# Reading the interface between a minibinder and a PemK/MazF toxin

The target is a bacterial PemK/MazF family toxin from a type II toxin-antitoxin system. Its binding site combines a hydrophobic patch around the C-terminal helix, a loop phenylalanine and a polar stretch of strands.

Target sequence: MKRGDIALVAGGVYARKPRPALIIQADVFEGTESVTVCPFTTTMVDAPLLRFQVTAEDDNGLTENSSLMVDKLTTVRRQNLREVIGRLSPHQIVEVERRLMVFLGLAD

Starting design, a helical minibinder of 83 residues: SKEQKKAFLQILAQIYGLFSRNGVFEKDPEKKKKFLELMKKAYKSKEGVKELEAFMLNEMAGELPEEDFKDLKELIKALKASV

A model of the two together, with the target as the first chain:
Amino acid sequence: MKRGDIALVAGGVYARKPRPALIIQADVFEGTESVTVCPFTTTMVDAPLLRFQVTAEDDNGLTENSSLMVDKLTTVRRQNLREVIGRLSPHQIVEVERRLMVFLGLAD
Amino acid sequence: SKEQKKAFLQILAQIYGLFSRNGVFEKDPEKKKKFLELMKKAYKSKEGVKELEAFMLNEMAGELPEEDFKDLKELIKALKASV
């Protein structure tokens, strides 16, 4: 699993049913058992600085058009990552990283 | 460098997610505000990294289970190595 992959996450305190999440963690760290992700939702809220719209398509594995919730950034344990269902394009990953910078207050 | 800043962002995001998963920011919005201010300082300077480390260890790390505290220590080590 690598940055830009969309994987199903379930178990523990995260979610009872598998839900898609974007892996935003680079593989540079091998000393942690947790993976940093942003969850997707099909609930649309008008928050364009913190949400990123993704159209469902074969390459990303989403079954419905979804909104990536950058403001719900969290970690999950590797054991709670199920299968990879697809990935975002490199351009979309850049757009997500920009929203992450804004969310964390790092965009100057 | 651009690559160093990108690696730094990834480390900071992981630290944020770790505390967020454990409800630290939900329990105390003022700690969230202070943490984000210190993340900004750490992104800009080594002195900011030291200040962020101290705040996390003194004020936030006690809320973490043992396995998450272990992860935090590795992330802090990586953060300090990336400056």
């Amino acid at each position: 699993m690598k940055r830009g992959d969309i994987a199903l996450v379930a178990g523990g305190v995260y979610a009872r049913k598998p839900r898609p999440a974007l892996i935003i963690q680079a593989d540079v760290f091998e000393g942690t058992e947790s993976v940093t992700v942003c969850p997707f939702t099909t609930t649309m809220v008008d928050a364009p600085l913190l949400r990123f719209q993704v159209t469902a398509e074969d390459d990303n594995g989403l079954t419905e058009n979804s909104s990536l919730m950058v403001d719900k950034l969290t970690t999950v344990r590797r054991q709670n990552l199920r299968e990879v269902i697809g990935r975002l394009s490199p351009h979309q990953i850049v757009e997500v990283e920009r929203r992450l910078m804004v969310f964390l207050g790092l965009a100057d | 460098s651009k690559e160093q800043k990108k690696a730094f962002l990834q480390i900071l995001a992981q630290i944020y997610g770790l505390f967020s998963r454990n409800g630290v920011f939900e329990k105390d919005p003022e700690k969230k505000k202070k943490f984000l201010e210190l993340m900004k300082k750490a992104y800009k300077s080594k002195e900011g990294v030291k200040e962020l480390e101290a705040f996390m260890l003194n004020e936030m790390a006690g809320e973490l289970p043992e396995e998450d505290f272990k992860d935090l220590k590795e992330l802090i080590k990586a953060l300090k190595a990336s400056v």

All structures and effects on binding described here come from computation, not measurement. Each variant adds a substitution to the working design, the best so far, and is compared with it.

## Gln14 to Ser

What happens when this polar side chain in the binder's helix 1 is shortened?

Prediction: The substitution is expected to boost binding. Gln14 hydrogen-bonds to target Gln25 and lies against it and Phe29, whereas serine bonds to target Thr36. Binder Leu9 gains contact with target Glu97, and binder Gln10 with target Arg3 and Ala26, suggesting that the smaller residue lets the helix settle closer. Ser14 joins the working design.

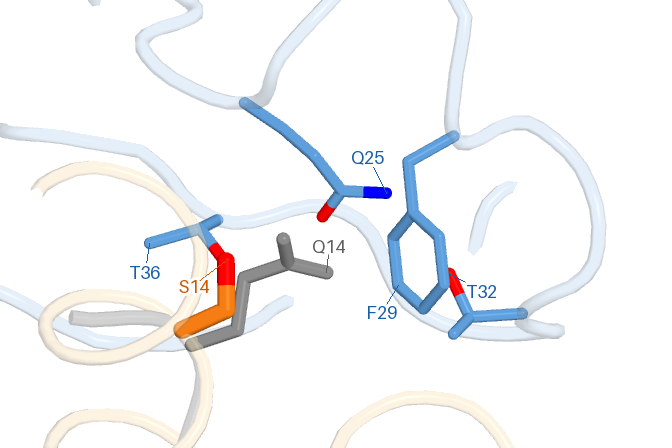
Gln14 to Ser, with the old side chain in gray, the new one in orange and target Gln25, Phe29, Thr32 and Thr36 in blue. The close-ups each come from a single predicted structure, whose polar contacts are dashed; the text follows the consensus of the predictions, so the two can differ.

## Tyr43 to Leu

How does leucine compare with tyrosine at this position in helix 2?

Prediction: Leucine is predicted to diminish binding. Tyrosine spans target Met101 and Leu106, but leucine reaches only Leu106, and helix 1 loses contacts with target Glu97 and Leu73. The ring probably covers this hydrophobic surface more fully, and Tyr43 stays.

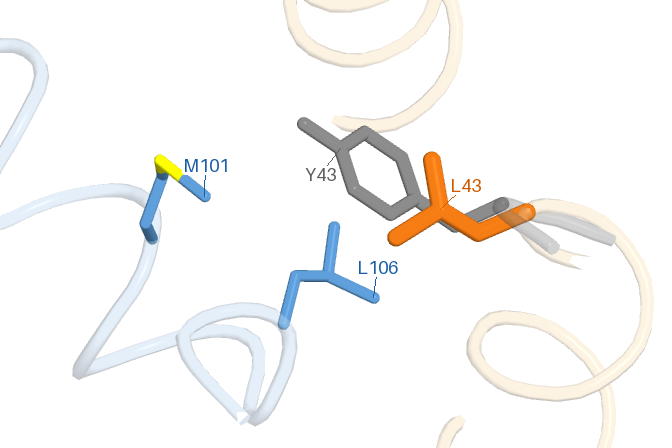
Tyr43 to Leu beside target Met101 and Leu106.

## Arg21 to Leu

What follows from trading this helix 1 arginine for leucine?

Prediction: The trade is predicted to be deleterious. Arginine hydrogen-bonds to target Ser34 and Thr75, despite sitting near the like charge of Arg77. Leucine only rests against Thr75, although the nearby binder backbone gains hydrogen bonds to that residue. These mixed changes leave the cause unclear, but a bulky nonpolar group may suit this polar patch poorly. Arg21 is kept.

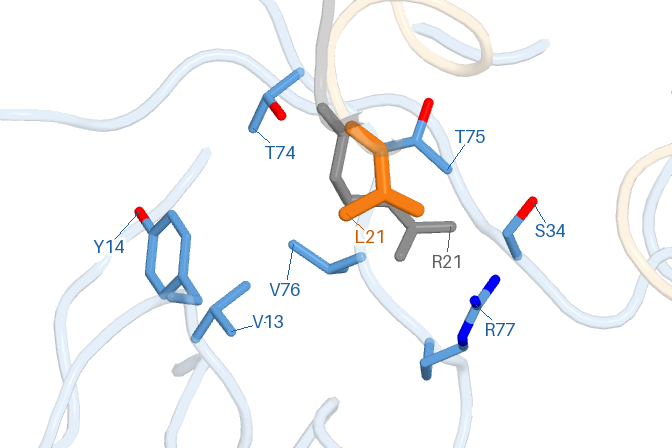
Arg21 to Leu among target residues including Ser34, Thr75 and Arg77.

## Met39 to Gly

What is the effect of removing this side chain from helix 2?

Prediction: Removal is predicted to boost binding. Methionine lies against target Leu104, while glycine only grazes Leu106. In exchange, binder Phe8 reaches target Leu106 and binder Leu12 meets both leucines. The vacated space may let helix 1 approach the patch, outweighing glycine's usual cost in a helix. Gly39 is carried forward.

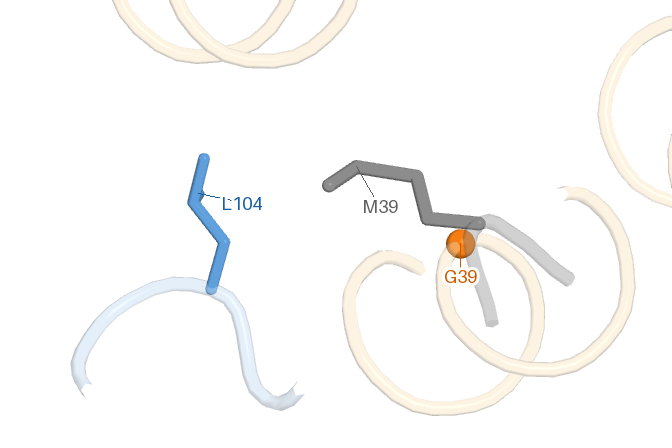
Met39 to Gly next to target Leu104.

## Leu9 to Tyr

How does the binder fare with tyrosine at this helix 1 position?

Prediction: The variant is predicted to diminish binding. Tyrosine keeps leucine's contacts with target Glu97, Leu100 and Met101 and adds hydrogen bonds to Arg3 and Glu97. However, binder Leu12 and Tyr16 lose target Leu104, and binder Tyr43 loses target Met101. The new bonds apparently do not repay the disturbed packing, so Leu9 remains.

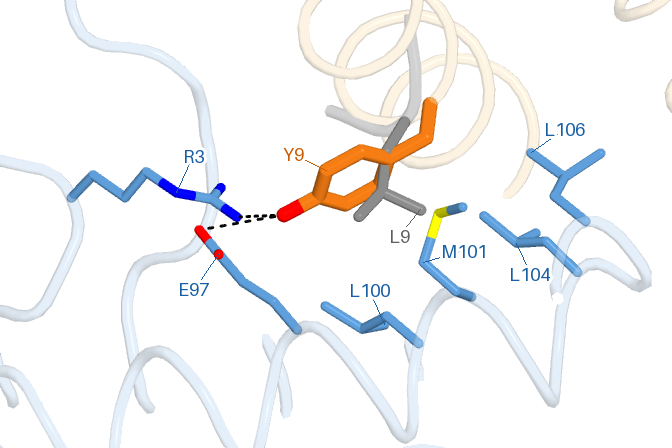
Leu9 to Tyr with target Arg3, Glu97, Leu100, Met101, Leu104 and Leu106.

## Gly39 to Ala

What does adding a methyl group at binder position 39 do?

Prediction: It is predicted to be neutral. Like glycine, alanine just brushes target Leu106, and the other contacts are unchanged. There seems to be room for a methyl group. The working design keeps Gly39.

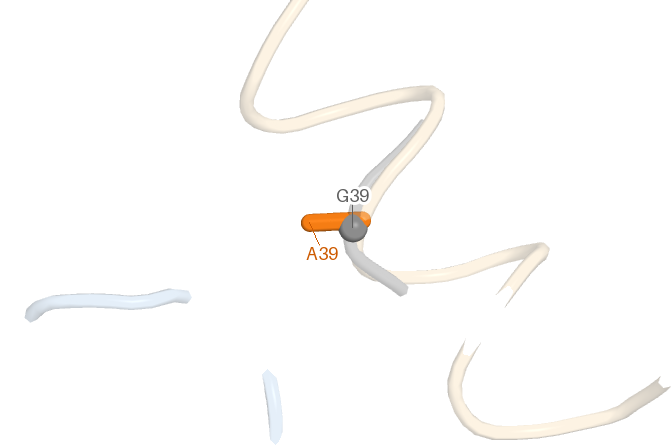
Gly39 to Ala, with no target residue near enough to be drawn.

## Leu36 to Trp

What happens when tryptophan replaces this leucine in helix 2?

Prediction: The substitution is predicted to be strongly deleterious. Leucine sits against target Leu104, but the tryptophan variant cannot be placed reliably on the target, so its contacts are unknown. The large indole may simply not fit. Leu36 is retained.

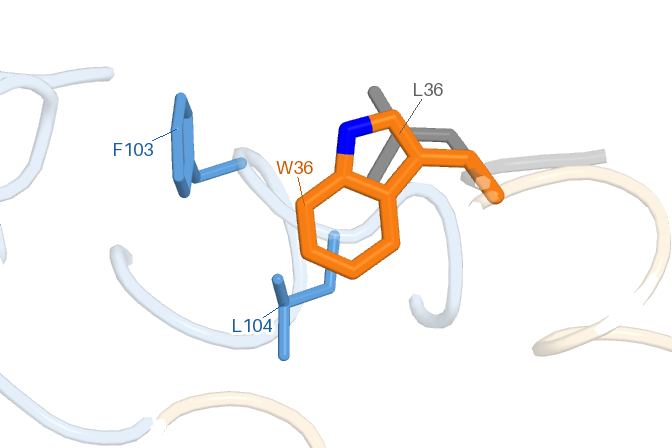
Leu36 to Trp near target Phe103 and Leu104.

## Gly39 to Tyr

How does an aromatic ring at binder position 39 compare with glycine?

Prediction: It is predicted to diminish binding sharply. Tyrosine makes real contact with target Leu106, which glycine hardly reaches, but binder Phe8 loses that leucine and binder Tyr43 loses target Met101. The ring probably crowds out its neighbours, and it is not adopted.

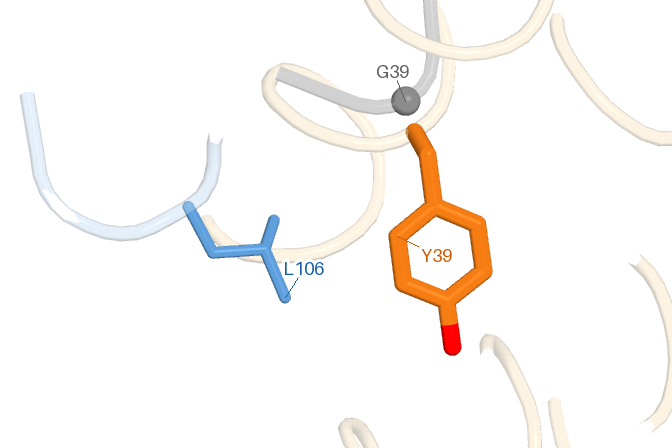
Gly39 to Tyr beside target Leu106.

## Gly39 to Ile

What about a branched aliphatic side chain in the same place?

Prediction: Isoleucine is predicted to be deleterious. It engages target Leu104 and Leu106, while binder Phe8 and Leu12 lose the very contacts they gain when glycine replaces methionine. This supports the idea that bulk here competes with helix 1 for the patch. Gly39 stays.

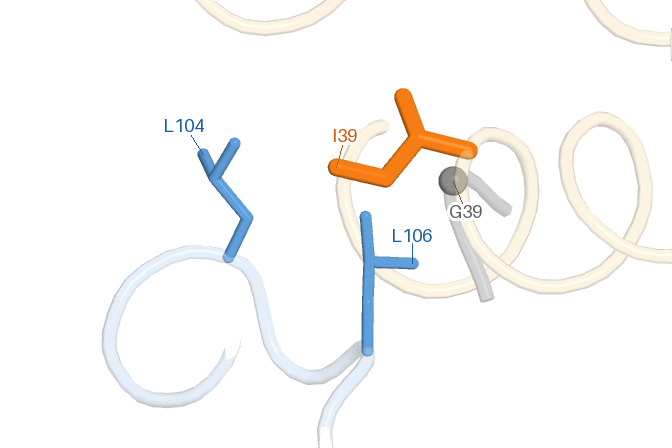
Gly39 to Ile with target Leu104 and Leu106.

## Leu75 to Phe

What results from making this helix 4 leucine a phenylalanine?

Prediction: The change is predicted to boost binding greatly. In the working design, Leu75 has no consistent target partner, whereas phenylalanine nestles against target Gln25, Phe29 and Thr32. The ring likely fills an underused space beside an aromatic neighbour. Elsewhere, binder Ala13 meets target Leu73, binder Glu74 meets target Phe29, and binder Lys40 forms a salt bridge with target Asp108. Phe75 enters the working design.

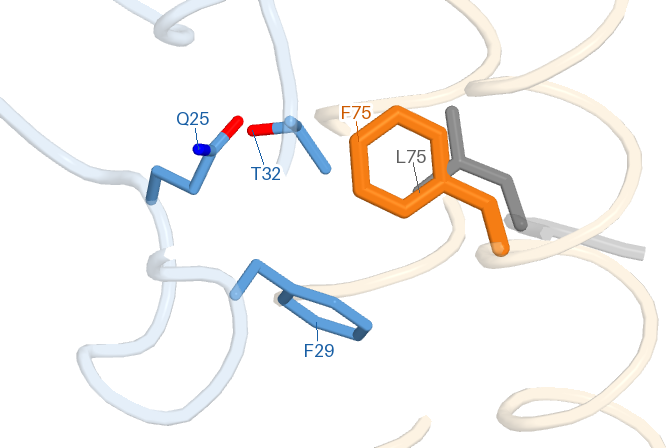
Leu75 to Phe with target Gln25, Phe29 and Thr32.

## Leu18 to Ala

What is the effect of trimming this leucine in helix 1?

Prediction: Trimming it is predicted to be neutral. Leucine leans on target Thr75, which alanine scarcely reaches, and a hydrogen bond between the backbones of binder Gly17 and target Thr75 disappears. These contacts appear dispensable, though Leu18 is left in place.

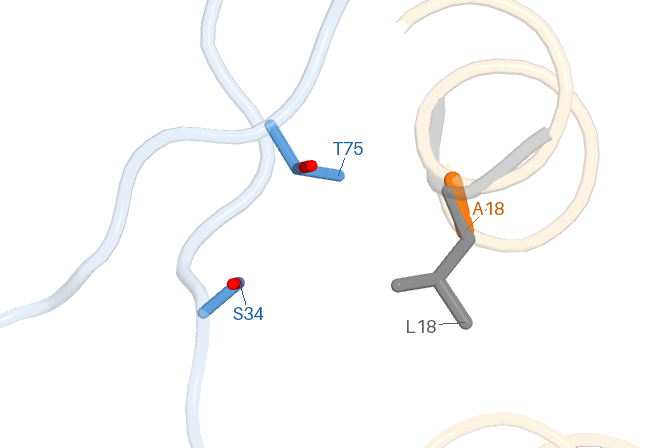
Leu18 to Ala near target Ser34 and Thr75.

## Glu74 to Tyr

How does swapping a charge for a ring in helix 4 turn out?

Prediction: The swap is predicted to leave binding about the same. Tyrosine keeps glutamate's contact with target Phe29 and adds Thr32, but binder Asp68 and Asp71 lose hydrogen bonds to target Ser34. Gains and losses may cancel. Glu74 is kept.

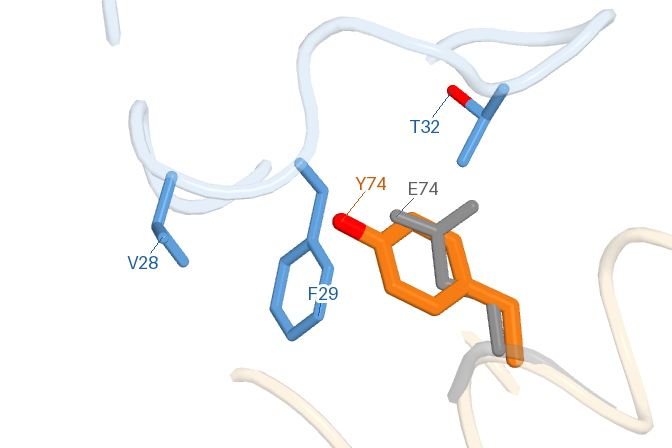
Glu74 to Tyr beside target Val28, Phe29 and Thr32.

## Arg21 to Ala

What happens when binder Arg21 is cut back to alanine?

Prediction: This variant is predicted to be neutral. Alanine touches target Thr75 but gives up arginine's hydrogen bonds to Ser34 and Thr75, a loss perhaps offset by less repulsion from target Arg77. Lost bonds alone therefore seem unlikely to explain the leucine result, although that comparison uses an earlier working design. Arg21 remains.

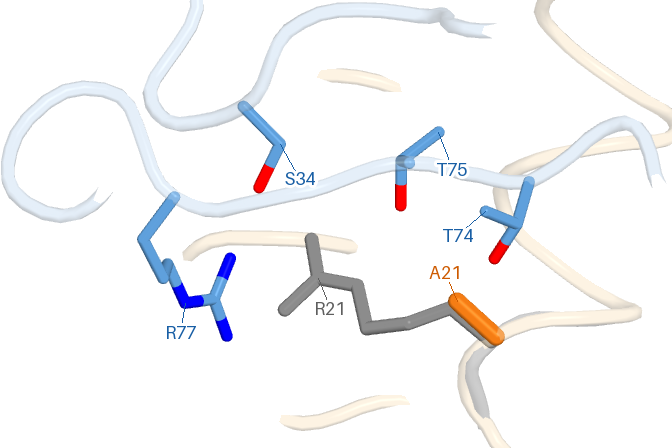
Arg21 to Ala with target Ser34, Thr74, Thr75 and Arg77.

## Pro65 to Ile

What does replacing this proline in a binder loop do?

Prediction: Binding is predicted to be essentially unchanged. Proline and isoleucine both only skim target Arg77, so the position probably lies too far out to matter much. The substitution is not carried forward.

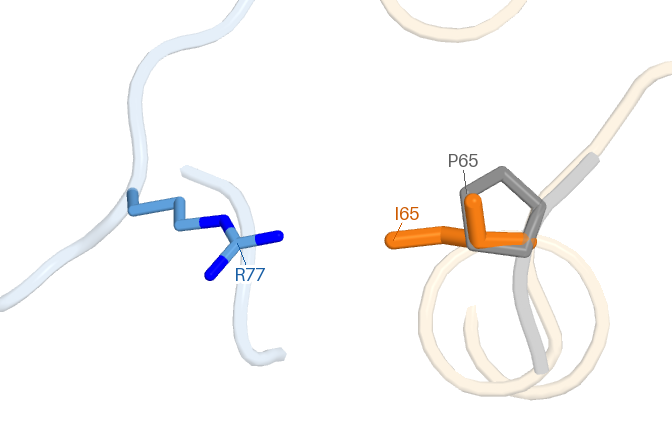
Pro65 to Ile near target Arg77.

## Asp71 to His

How does histidine compare with this aspartate in helix 4?

Prediction: Histidine is predicted to be highly deleterious. Aspartate hydrogen-bonds to the backbone of target Glu33 and Ser34 and to the Ser34 side chain. Histidine still bonds to Ser34 but loses the backbone bonds, and the salt bridge from binder Asp68 to target Arg77 breaks. A compact carboxylate, well suited to accepting bonds from backbone amides, likely anchors this region. Asp71 stays.

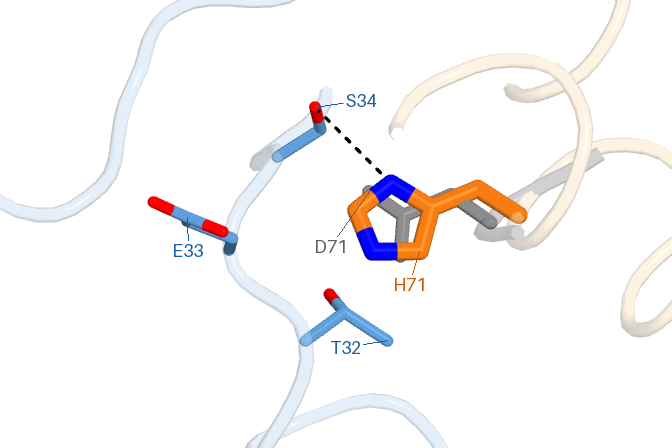
Asp71 to His with target Thr32, Glu33 and Ser34.

## Leu12 to Asn

What follows when this helix 1 leucine becomes polar?

Prediction: The substitution is predicted to be neutral. Leucine lies against target Leu104 and Leu106, while asparagine makes only glancing contact with them. The contacts do not explain why this loss is tolerated. Leu12 is retained.

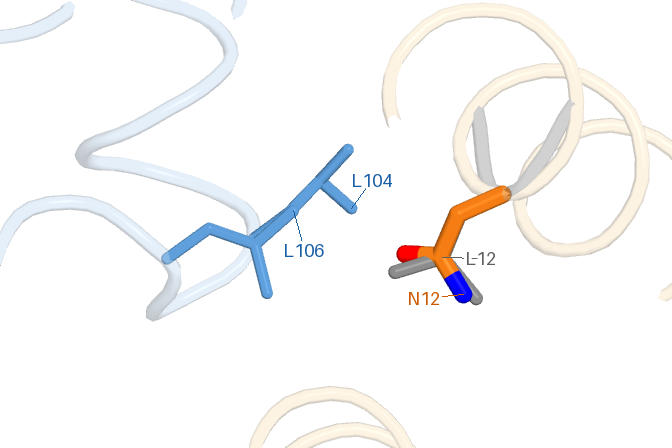
Leu12 to Asn beside target Leu104 and Leu106.

## Leu18 to Asp

What is the effect of a negative charge at binder position 18?

Prediction: It is predicted to make little difference to binding. Aspartate keeps leucine's contact with target Thr75 and adds a hydrogen bond to it, while binder Gly17, Asp68 and Asp71 lose bonds nearby. Together with the alanine result, this suggests a tolerant position. Leu18 remains.

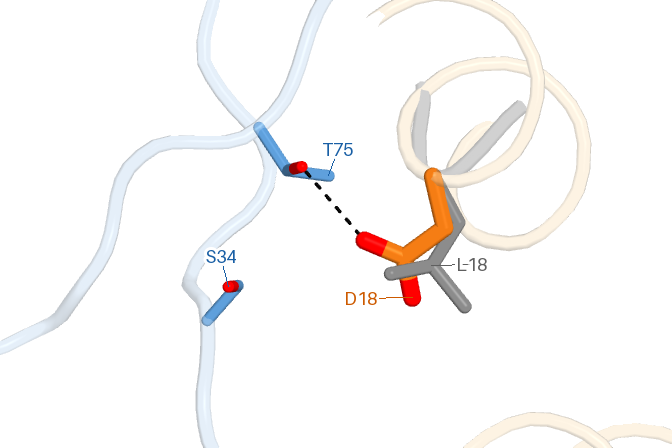
Leu18 to Asp near target Ser34 and Thr75.

## Ser20 to Trp

How does the binder fare when this helix 1 serine becomes tryptophan?

Prediction: The change is predicted to be neutral. Serine is only just in reach of target Leu73, whereas tryptophan rests on Thr74, with no other contacts altered. The ring may lie at the rim, where there is room but little to gain. Ser20 is kept.

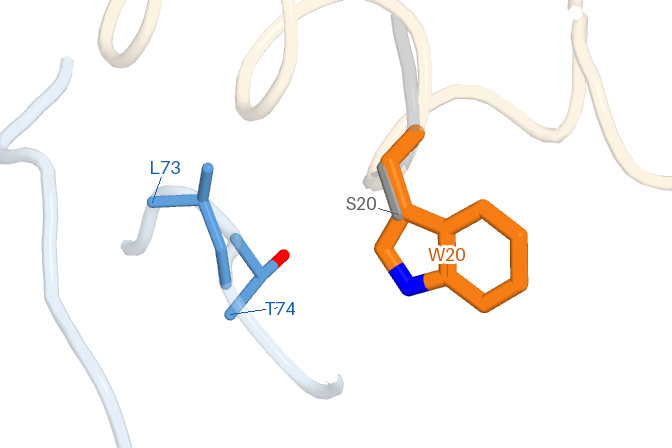
Ser20 to Trp with target Leu73 and Thr74.

## The final design

The best design combines Gln14 to Ser, Met39 to Gly and Leu75 to Phe. It is predicted to bind far better than the starting design, and its interface is modelled with confidence.

Final sequence: SKEQKKAFLQILASIYGLFSRNGVFEKDPEKKKKFLELGKKAYKSKEGVKELEAFMLNEMAGELPEEDFKDLKEFIKALKASV

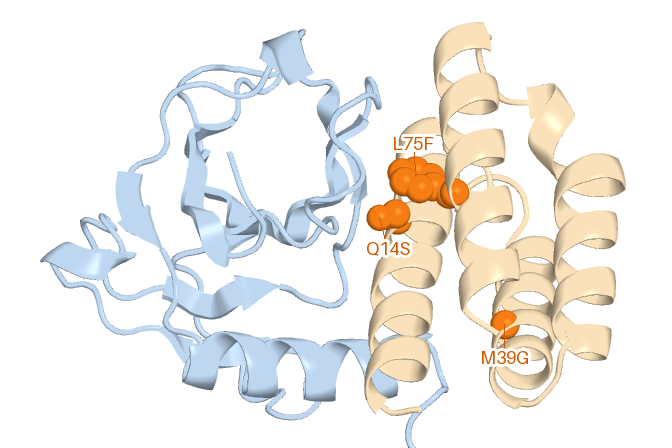
The final complex, with the target in pale blue, the binder in pale orange and the side chains that differ from the start as orange spheres.

## What this target wants from a binder

At the hydrophobic patch formed by target Leu100, Met101, Leu104 and Leu106, the predictions favor leucines at binder positions 9 and 36 and tyrosine at 43. Position 39 is best kept to glycine or alanine, apparently so that its neighbours can reach the target.

Around target Gln25, Phe29 and Thr36, they favor phenylalanine at binder position 75 and a small, hydrogen-bonding serine at 14. Against the backbone of target Glu33 and Ser34, they favor aspartate at binder position 71. Binder positions 12, 18, 20, 65 and 74 tolerate the substitutions tried, and 21 accepts arginine or alanine.

The predictions disfavor bulk at binder position 39, tyrosine at 9, tryptophan at 36, leucine at 21 or 43, and histidine at 71. A side chain that gains contacts of its own can still lower predicted binding when its neighbours lose theirs.